User: The target is a hemerythrin-like domain-containing protein from bacteria, and the binder is a 63-residue minibinder.
Target sequence: MASPLTVHEHHHFEKATEALKQEHRIIEKVLGAVEKLTKSPGEIPVELWEKAIDFIRNFADKCHHLKEEGLLFPALEEHGIPREGGPIGMMLFEHEEGRGYVKAMVTALSHAQQDPQAARTELFQNARAYLRLLREHIAKEDQVLFEMVDSALTPEEHKKLLREFDEHEEKELGAGIHEKYLAIAKDLEDRLG
Starting binder sequence: SRRRRRLRFLIREIARVLRAIPRGFKEWKRTRSRRERRQIARELLVLMRAFDTLVRMRREAVR

The two are predicted to dock like this:
């Protein structure tokens, strides 16, 4: 029974958008943990922030957003939705805006030992900006863009995307990496819930 | 206050835009023409850009 676990994230879905929506739910749980971190008193819990940022950079960005950018959005473009001057361009811009906030969070965290109060201020400010951006971003994808995808794509196109999602995850993150980041999300939820 | 009235206005306008998006999407689902779908997608972009602008204005109003 070779690793259908990495494949099973996508095998029981009929639609690529269902797989991505499930990932949105996992991302939202980590966003909830980050929100609680921004409200925590005392010293910066560096280990927890490092776990959250690792999840964001790898699961939310390299896994999830790159699948959208490299696979989902081009498939929708083939059906007549333009890359520029439409919803796809807005989503792409917001992905880059989010990367900017995450980079600022990483930089702020790297200074936590030398200047903990300045680091905390910058970390929390950028984390809160990221939270607002990404929650609204997910809502627009769930409510508008993914409905457009489902209306345009055939069942066969969905199956193809699901296979390509599996291939992307293996290529970019390697075997077992998806399970790693799901475990990180659960750990954050358990320790901050 | 002026700030409170402006925030209420922005919240209402955001809700109005978000209600309009499903209506545009319903029309997009109904048509089969690629040309018409592209036109409706551009109209949905206008609504999504309005959403983005209104949310940013709301964020600035709380400063």
């Amino acid at each position: 029974m070779a690793s259908p676990l990495t494949v099973h994230e996508h095998h029981h879905f009929e639609k690529a958008t269902e797989a991505l929506k499930q990932e949105h739910r996992i991302i939202e749980k980590v966003l909830g943990a980050v929100e609680k971190l921004t409200k925590s008193p005392g010293e910066i819990p560096v280990e927890l922030w490092e776990k959250a940022i690792d999840f964001i950079r790898n699961f939310a960005d390299k896994c999830h957003h790159l699948k959208e950018e490299g696979l989902l959005f081009p498939a929708l473009e083939e059906h007549g939705i333009p890359r520029e001057g439409g919803p796809i361009g807005m989503m792409l811009f917001e992905h880059e805006e989010g990367r900017g906030y995450v980079k600022a969070m990483v930089t702020a965290l790297s200074h936590a030992q030398q200047d903990p109060q300045a680091a905390r201020t910058e970390l929390f400010q950028n984390a809160r900006a990221y939270l607002r951006l990404l929650r609204e971003h997910i809502a627009k994808e769930d409510q508008v863009l993914f409905e457009m995808v489902d209306s345009a794509l055939t069942p066969e196109e969905h199956k193809k995307l699901l296979r390509e999602f599996d291939e992307h995850e293996e290529k970019e993150l390697g075997a077992g990496i998806h399970e790693k980041y799901l475990a990180i999300a659960k750990d954050l939820e358990d320790r901050l819930g | 206050s002026r700030r409170r009235r402006r925030l209420r206005f922005l919240i209402r306008e955001i809700a109005r835009v978000l209600r309009a998006i499903p209506r545009g999407f319903k029309e997009w689902k109904r048509t089969r023409s690629r040309r018409e779908r592209r036109q409706i997608a551009r109209e949905l972009l206008v609504l999504m850009r309005a959403f983005d602008t209104l949310v940013r204005m709301r964020r600035e109003a709380v400063r």
What does the binding site look like?

Advisor: The binder uses two helices. On the target, they meet a loop running from G80 to G86, the helix that follows it (P87, M90, M91), and a long helix from R132 to S151, with E35 and K39 at one edge. The site mixes greasy patches (I81, P82, M90, V144, M148) with charged residues (E35, E136, K140). In the starting design, the binder's I21, F25, W28, L45 and M48 cover much of the greasy part. Everything here, structures and binding effects alike, is computed by a model and not measured in a lab.

User: Take the first round, L45->Y + R58->D. What happens to the starting design?

Advisor: L45, on the binder's second helix, rests against the target's G85, G86, P87 and M90, while R58 has no steady partner. The pair is predicted to weaken binding, so the starting design remains the baseline. The model cannot settle on a placement for the variant, so there are no new contacts to read. Perhaps a larger, polar-tipped ring suits this greasy spot less well than leucine, but R58->D could share the blame.

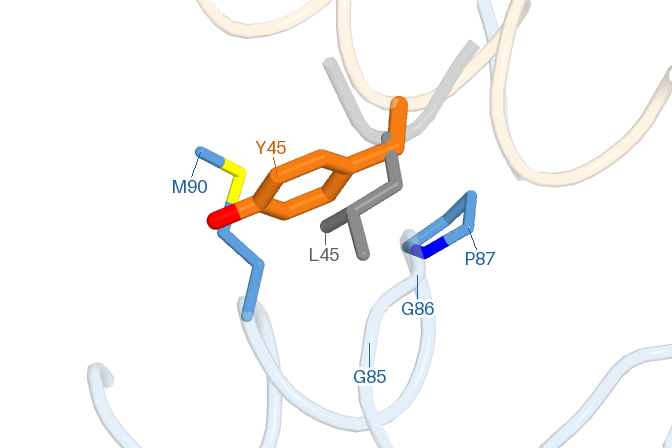
L45->Y in close-up, with the old side chain in gray, the new one in orange and the target's G85, G86, P87 and M90 in blue. Only one of the repeated predictions is pictured each time, with dashes for its possible hydrogen bonds; some don't hold up in repeat predictions, and the text doesn't count them.

User: The next round is R37->L + R56->K + R59->M, all on the second helix. What do those arginines do beforehand?

Advisor: Very little. R37 grazes the target's I81, S151 and A152, R59 grazes R132, and R56 has no steady contact. Even so, the trio is predicted to bind more weakly than the baseline, which stays in place. Again the model finds no placement it trusts, and the old contacts are too faint to explain the drop.

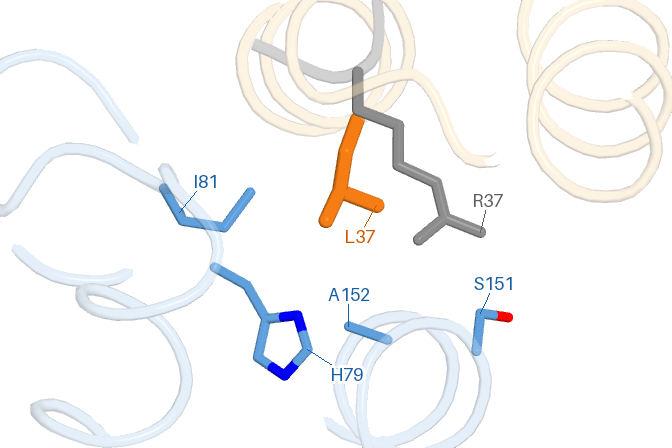
R37->L in close-up, with the target's H79, I81, S151 and A152.

User: Now P22->K + R42->W. Does either position touch the target?

Advisor: Hardly. P22, on the first helix, has no steady contact, and R42, on the second, only skims the target's G85. Yet predicted affinity rises by a large margin, and both substitutions enter the baseline. K22 still touches nothing steadily and W42 still only skims G85. The one listed gain is elsewhere, where the binder's W28 now also reaches H79. That seems a thin explanation for so large a change, and the two substitutions are not separated.

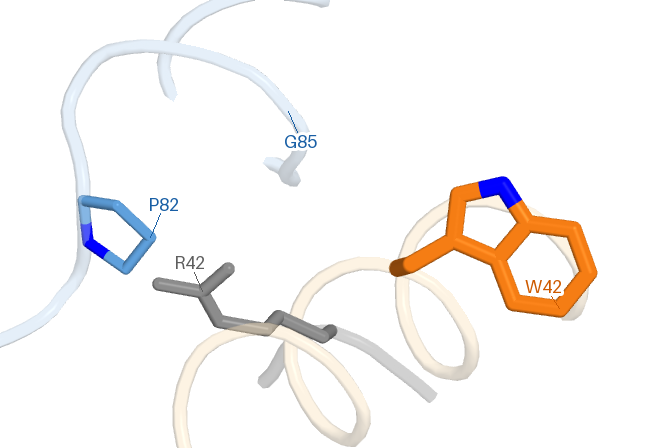
R42->W in close-up, with the target's P82 and G85.

User: On that new baseline, what about W28->Y + W42->H + M48->I?

Advisor: W28 lies against the target's H79, G80 and I81, W42 skims G85, and M48 sits among P87, M90, K140 and V144. This trio is predicted to be highly damaging, and the baseline holds. The contacts don't show why. Y28 hydrogen-bonds to the backbone of G80 and touches I81 and P82, H42 still skims G85, and I48 keeps all of M48's neighbors. The only listed loss is L44's contact with P87.

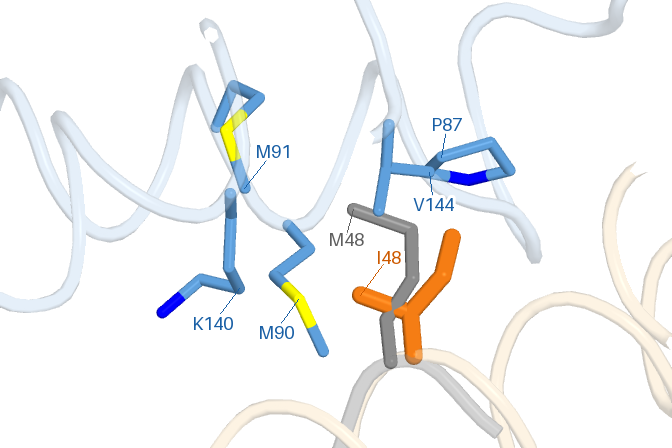
M48->I in close-up, with the target's P87, M90, M91, K140 and V144.

User: And K29->L + R56->N + R59->Y?

Advisor: In the baseline, K29 on the first helix hydrogen-bonds to the backbone of the target's S151, and both R56 and R59 form salt bridges with E136. Together the substitutions are predicted to weaken binding, so none is kept. L29 has no steady contact and N56 only brushes R132 and E136, though Y59 does gain a hydrogen bond to E35. A likely reason is that E136 loses both of its positively charged partners at once.

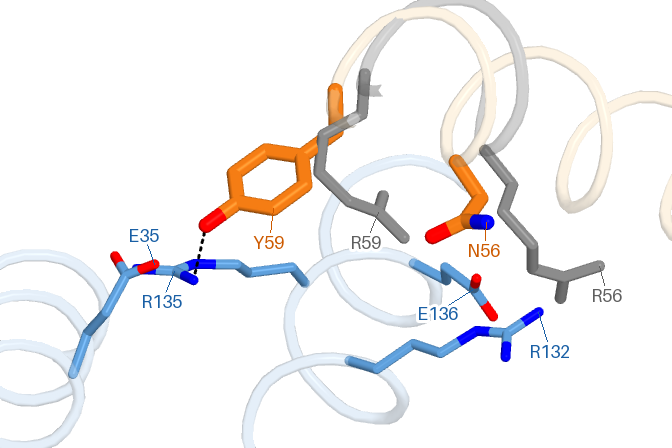
R56->N and R59->Y in close-up, with the target's E35, R132, R135 and E136.

User: The following round reuses two of those changes in new company: W28->Y + A41->L + R59->Y. How does it fare?

Advisor: Here W28 touches H79, G80 and I81, A41 rests on P82, and R59 bridges to E136. This combination is predicted to bind far more tightly, and all three substitutions join the baseline. Y28 hydrogen-bonds to G80's backbone and keeps I81, L41 still covers P82, and Y59 hydrogen-bonds to E35 and R135 while lying against R135. K29 hydrogen-bonds to S151 and V55 reaches A139, although R63 now sits near the like-charged K39. Extra greasy bulk at 41 and the new polar links may both help, but the credit is shared.

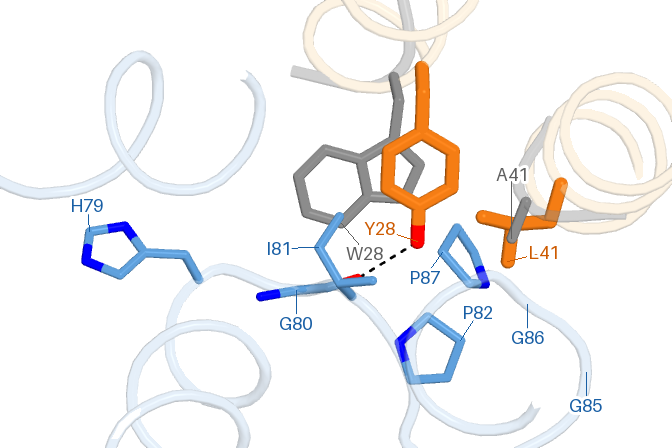
W28->Y and A41->L in close-up, with the target's H79, G80, I81, P82, G85, G86 and P87.

User: From there, L45->V + F51->L + Y59->R. What is being replaced?

Advisor: L45 touches the target's G86 and M90, F51 lies across A139, K140 and Q143, and Y59 has its links to E35 and R135. Predicted affinity falls sharply, and the baseline is unchanged. The model offers no dependable placement. Less greasy bulk at 45 and 51 is a plausible cause, but this round cannot say which substitution matters most.

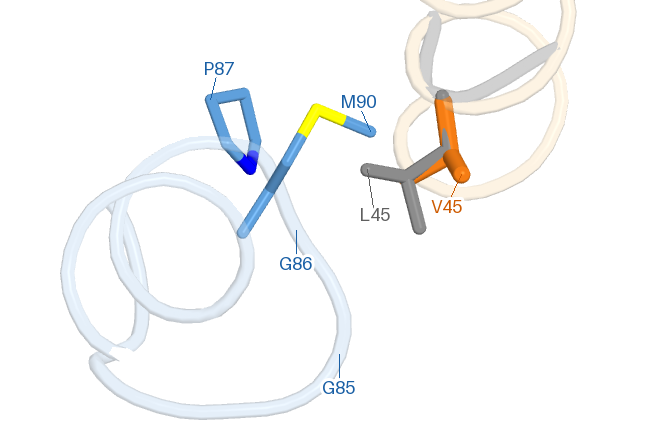
L45->V in close-up, laid onto the earlier design's pose, with the target's G85, G86, P87 and M90.

User: Then test one of them alone: F51->L.

Advisor: That isolates the ring resting on A139, K140 and Q143. On its own, the substitution is predicted to be severely damaging, so F51 stays. L51 finds no steady contact, and the whole binder shifts on the target. Leucine is greasy too, so the likely loss is the broad aromatic face that covers this stretch of helix.

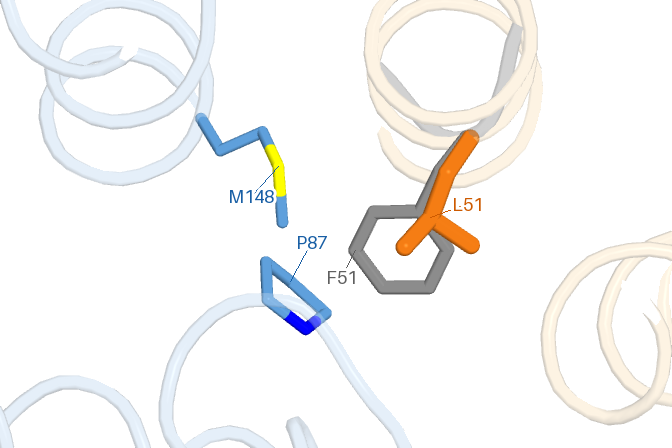
F51->L in close-up, with the old binder laid onto the new pose and the target's P87 and M148 shown.

User: What about L18->V + L41->A + F51->M?

Advisor: L18, on the first helix, rests against the target's Q143, L41 covers P82, and F51 is as before. The set is predicted to weaken binding greatly, and the baseline stands. No reliable placement emerges. F51->M removes the ring, as F51->L does, while the other two substitutions trim greasy bulk. Any of them may contribute.

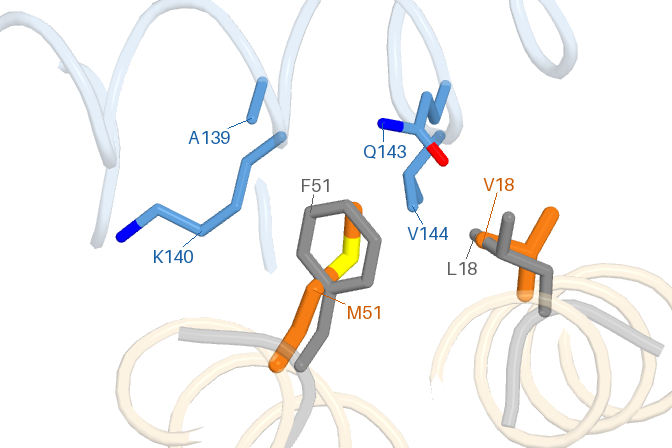
L18->V and F51->M in close-up, with the target's A139, K140, Q143 and V144.

User: Moving to the first helix, F25->M on its own?

Advisor: F25 bridges two greasy target residues, I81 in the loop and M148 on the long helix. Swapping it for methionine is predicted to cost a great deal of affinity, so the baseline keeps F25. M25 still meets M148 but no longer reaches I81. The flat, wide ring probably spans that gap better than a thin, flexible chain.

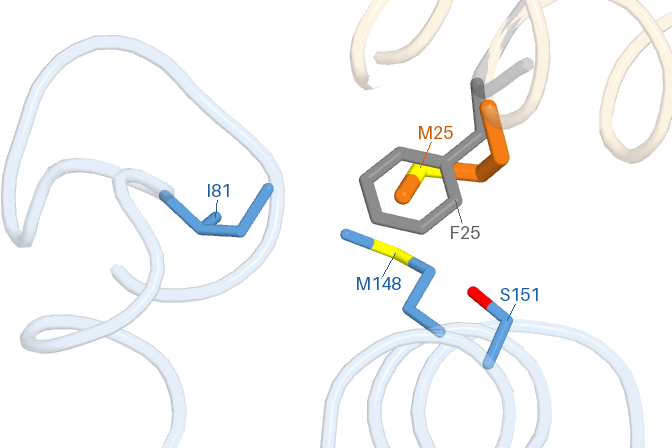
F25->M in close-up, with the target's I81, M148 and S151.

User: L18->T + F51->N puts smaller, polar groups at two positions. What follows?

Advisor: The residues being replaced touch Q143 (L18) and A139, K140 and Q143 (F51). The pair is predicted to bind far more weakly, and the baseline is retained. Neither T18 nor N51 has a steady contact, and the binder shifts. L45 picks up P87, but F25 loses I81, and Y28 loses both I81 and its bond to G80's backbone. Small polar groups probably cannot replace the lost greasy surface.

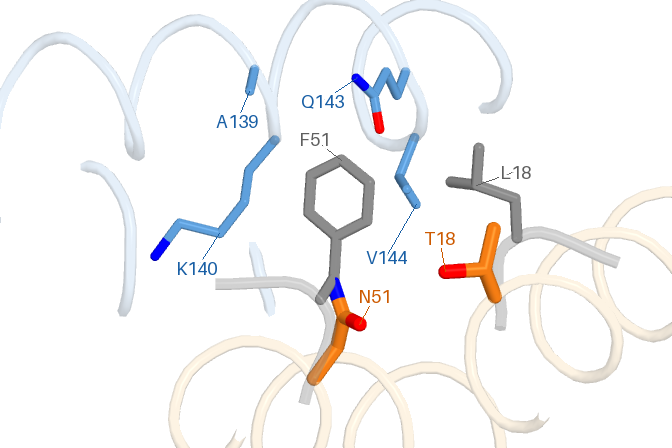
L18->T and F51->N in close-up, with the target's A139, K140, Q143 and V144.

User: And L18->N + F51->H + Y59->D?

Advisor: The first two positions have the same partners as before, and Y59 is linked to E35 and R135. The trio is predicted to be strongly damaging, leaving the baseline as it is. The model settles on no placement. Polar groups at 18 and 51 give up greasy surface, and D59 could put a negative charge near E35, but the contributions can't be separated.

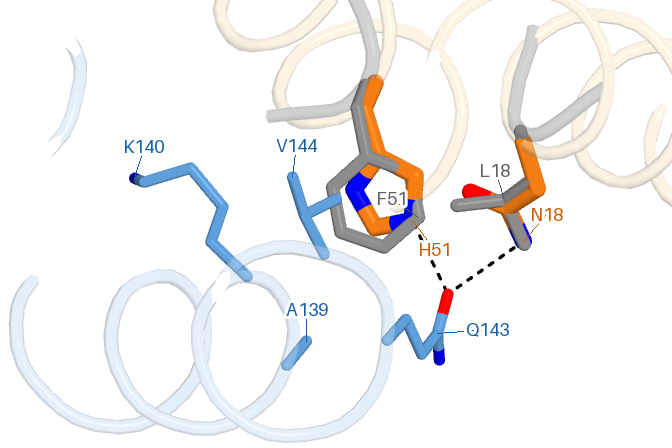
L18->N and F51->H in close-up, with the target's A139, K140, Q143 and V144.

User: Next, F25->I + R56->V + Y59->W.

Advisor: F25 spans I81 and M148, R56 lies against R132 and E136 and forms a salt bridge with the latter, and Y59 bonds to E35 and R135. Predicted binding weakens severely, and the baseline survives. I25 touches V144 and M148 but not I81, V56 only brushes R132 and E136, and W59 rests on R132 without Y59's hydrogen bonds. K29, F51 and V55 also lose contacts. Losing a charge partner for E136 may add to losing the ring at 25.

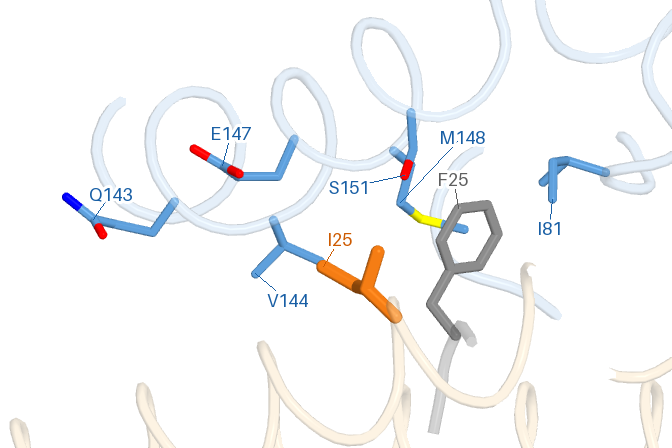
F25->I in close-up, with the target's I81, Q143, V144, E147, M148 and S151.

User: L18->A, alone this time?

Advisor: This isolates the leucine resting on Q143. The substitution is predicted to be very damaging, so L18 remains in the baseline. A18 merely skims Q143 and V144, and M48 loses its contact with V144. Alanine is probably too small to fill the space.

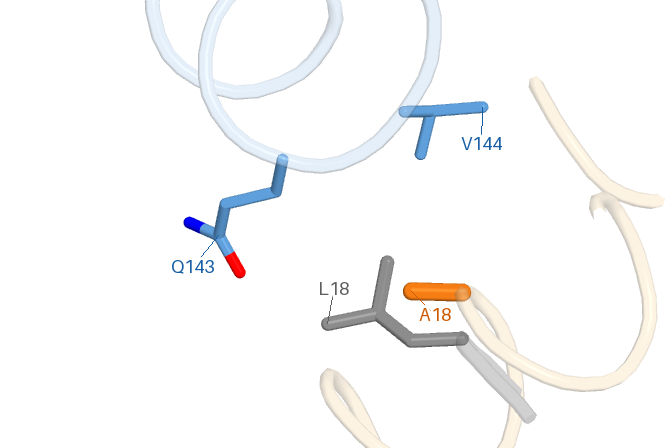
L18->A in close-up, with the target's Q143 and V144.

User: If size matters, what do L18->M + L41->F do?

Advisor: Both keep a greasy side chain, at the positions facing Q143 and P82. Even so, predicted affinity drops steeply, and neither is adopted. With no trustworthy placement, the contacts can't say why. One possibility is that the larger ring at 41 crowds the loop, but either substitution could be responsible.

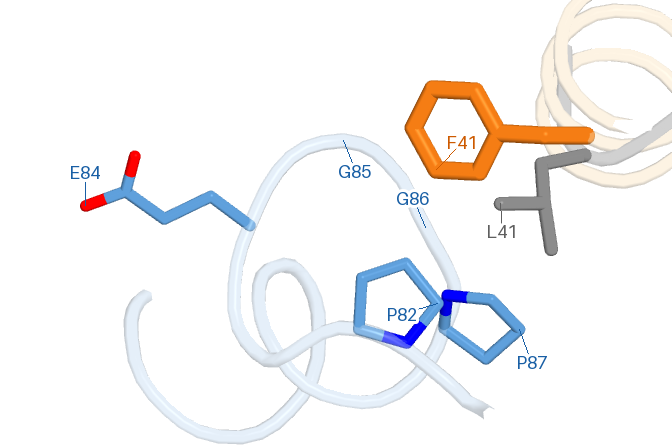
L41->F in close-up, laid onto the earlier design's pose, with the target's P82, E84, G85, G86 and P87.

User: Back to position 25, with F25->N.

Advisor: The ring's partners are again I81 and M148. Asparagine there is predicted to be highly damaging, and F25 holds its place in the baseline. N25 still touches M148 but loses I81, as M25 does. A small polar group is likely a poor match for two greasy neighbors.

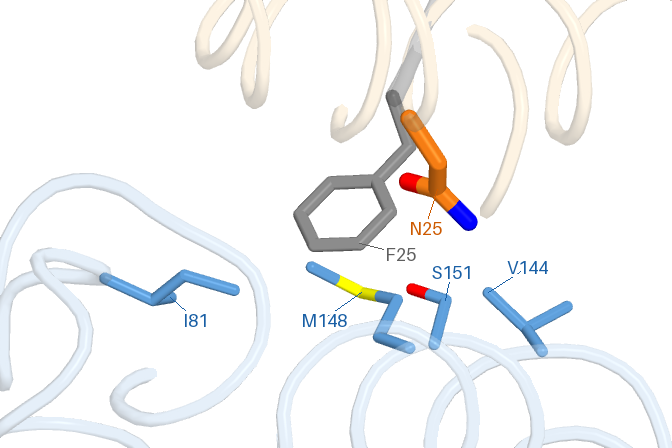
F25->N in close-up, with the target's I81, V144, M148 and S151.

User: D52 has acidic neighbors on the target. What does D52->S do?

Advisor: D52, on the second helix, has a salt bridge with K140 but also sits near the like-charged E94 and E136. The substitution is predicted to strengthen binding, a plain gain, and S52 enters the baseline. S52 hydrogen-bonds to E136 and still touches K140. R37 gains a hydrogen bond to G80's backbone, while Y28 loses I81. Relief from charge repulsion probably outweighs the lost salt bridge.

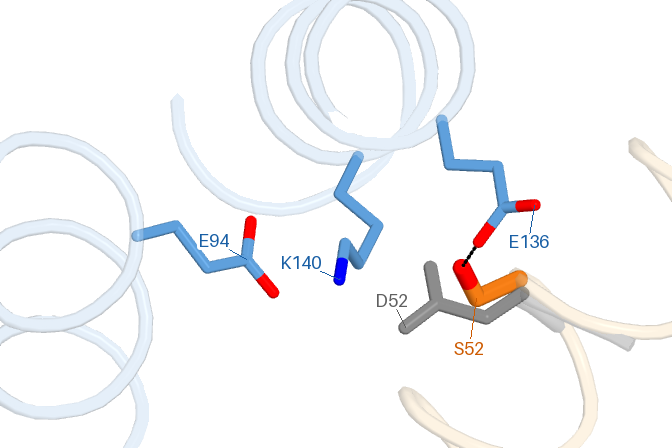
D52->S in close-up, with the target's E94, E136 and K140.

User: With S52 in place, what about F25->L + L45->R?

Advisor: F25 again spans I81 and M148, and L45 touches G86 and M90. The pair is predicted to bind much more weakly, so the baseline doesn't move. R45 actually gains ground, with a hydrogen bond to G85's backbone and contact with G85, G86 and M90. L25, however, keeps only M148, and R37 loses its bond to G80. The missing ring at 25 is the likelier culprit, though L45->R is not tested alone.

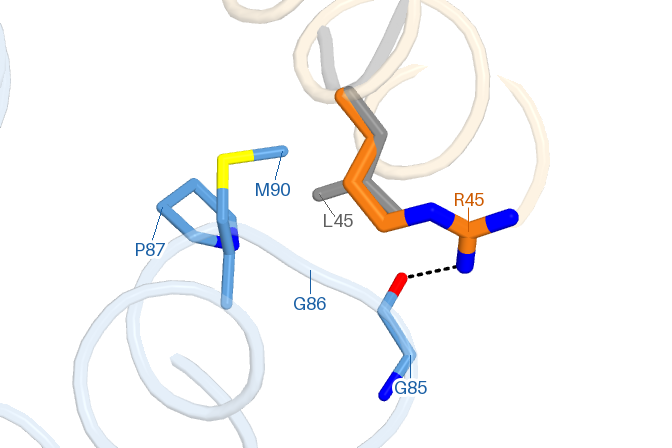
L45->R in close-up, with the target's G85, G86, P87 and M90.

User: Which design is the overall best, then?

Advisor: It is the baseline set by D52->S, which also carries P22->K, R42->W, W28->Y, A41->L and R59->Y. Its binding is predicted to be far stronger than the starting design's.
Final binder sequence: SRRRRRLRFLIREIARVLRAIKRGFKEYKRTRSRRERRQILWELLVLMRAFSTLVRMRYEAVR

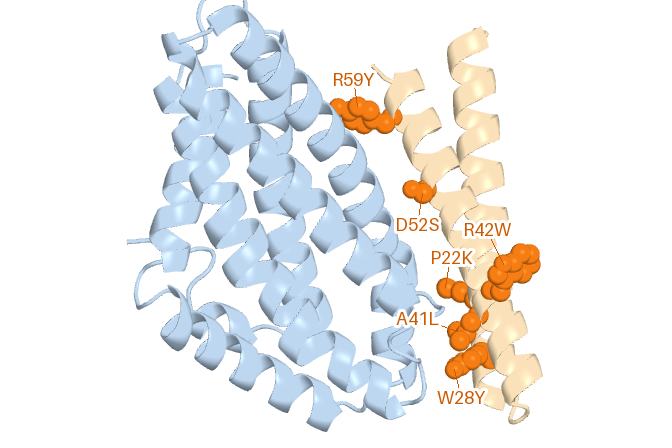
The whole final complex, with the target in pale blue, the binder in pale orange and the side chains that differ from the start as orange spheres.

User: What does this target want from a binder?

Advisor: The predictions favor a greasy core with polar contacts around it. The clearest demands are for aromatic rings at 25 and 51. F25 spans I81 and M148, and every replacement tried there loses I81 and fares much worse, with M and N tested alone. F51 covers A139, K140 and Q143, and leucine alone is a poor substitute.

Position 18 favors leucine beside Q143. Alanine alone is predicted to be very damaging, and V, T, N and M all appear in failing combinations. Leucine at 41, against P82, belongs to a strongly favored set, while A and F there occur only in mixed rounds that fare badly. L45 and M48 cover the greasy patch around M90 and look worth keeping, though no substitution at either is tested alone.

Around that core, polar partners matter. Y28 and R37 hydrogen-bond to G80's backbone, K29 to S151, and Y59 to E35 and R135. R56 pairs with E136, and R63 with E35. These roles are less certain, because changes at these positions always come in combinations.

At 52, the predictions favor a small, neutral, polar serine over an acid facing E94 and E136. The things to avoid are trimming or replacing the rings at 25 and 51, shrinking L18, and placing negative charge beside the target's acidic residues. The benefit of K22 and W42 comes as a pair, and their contacts leave it largely unexplained.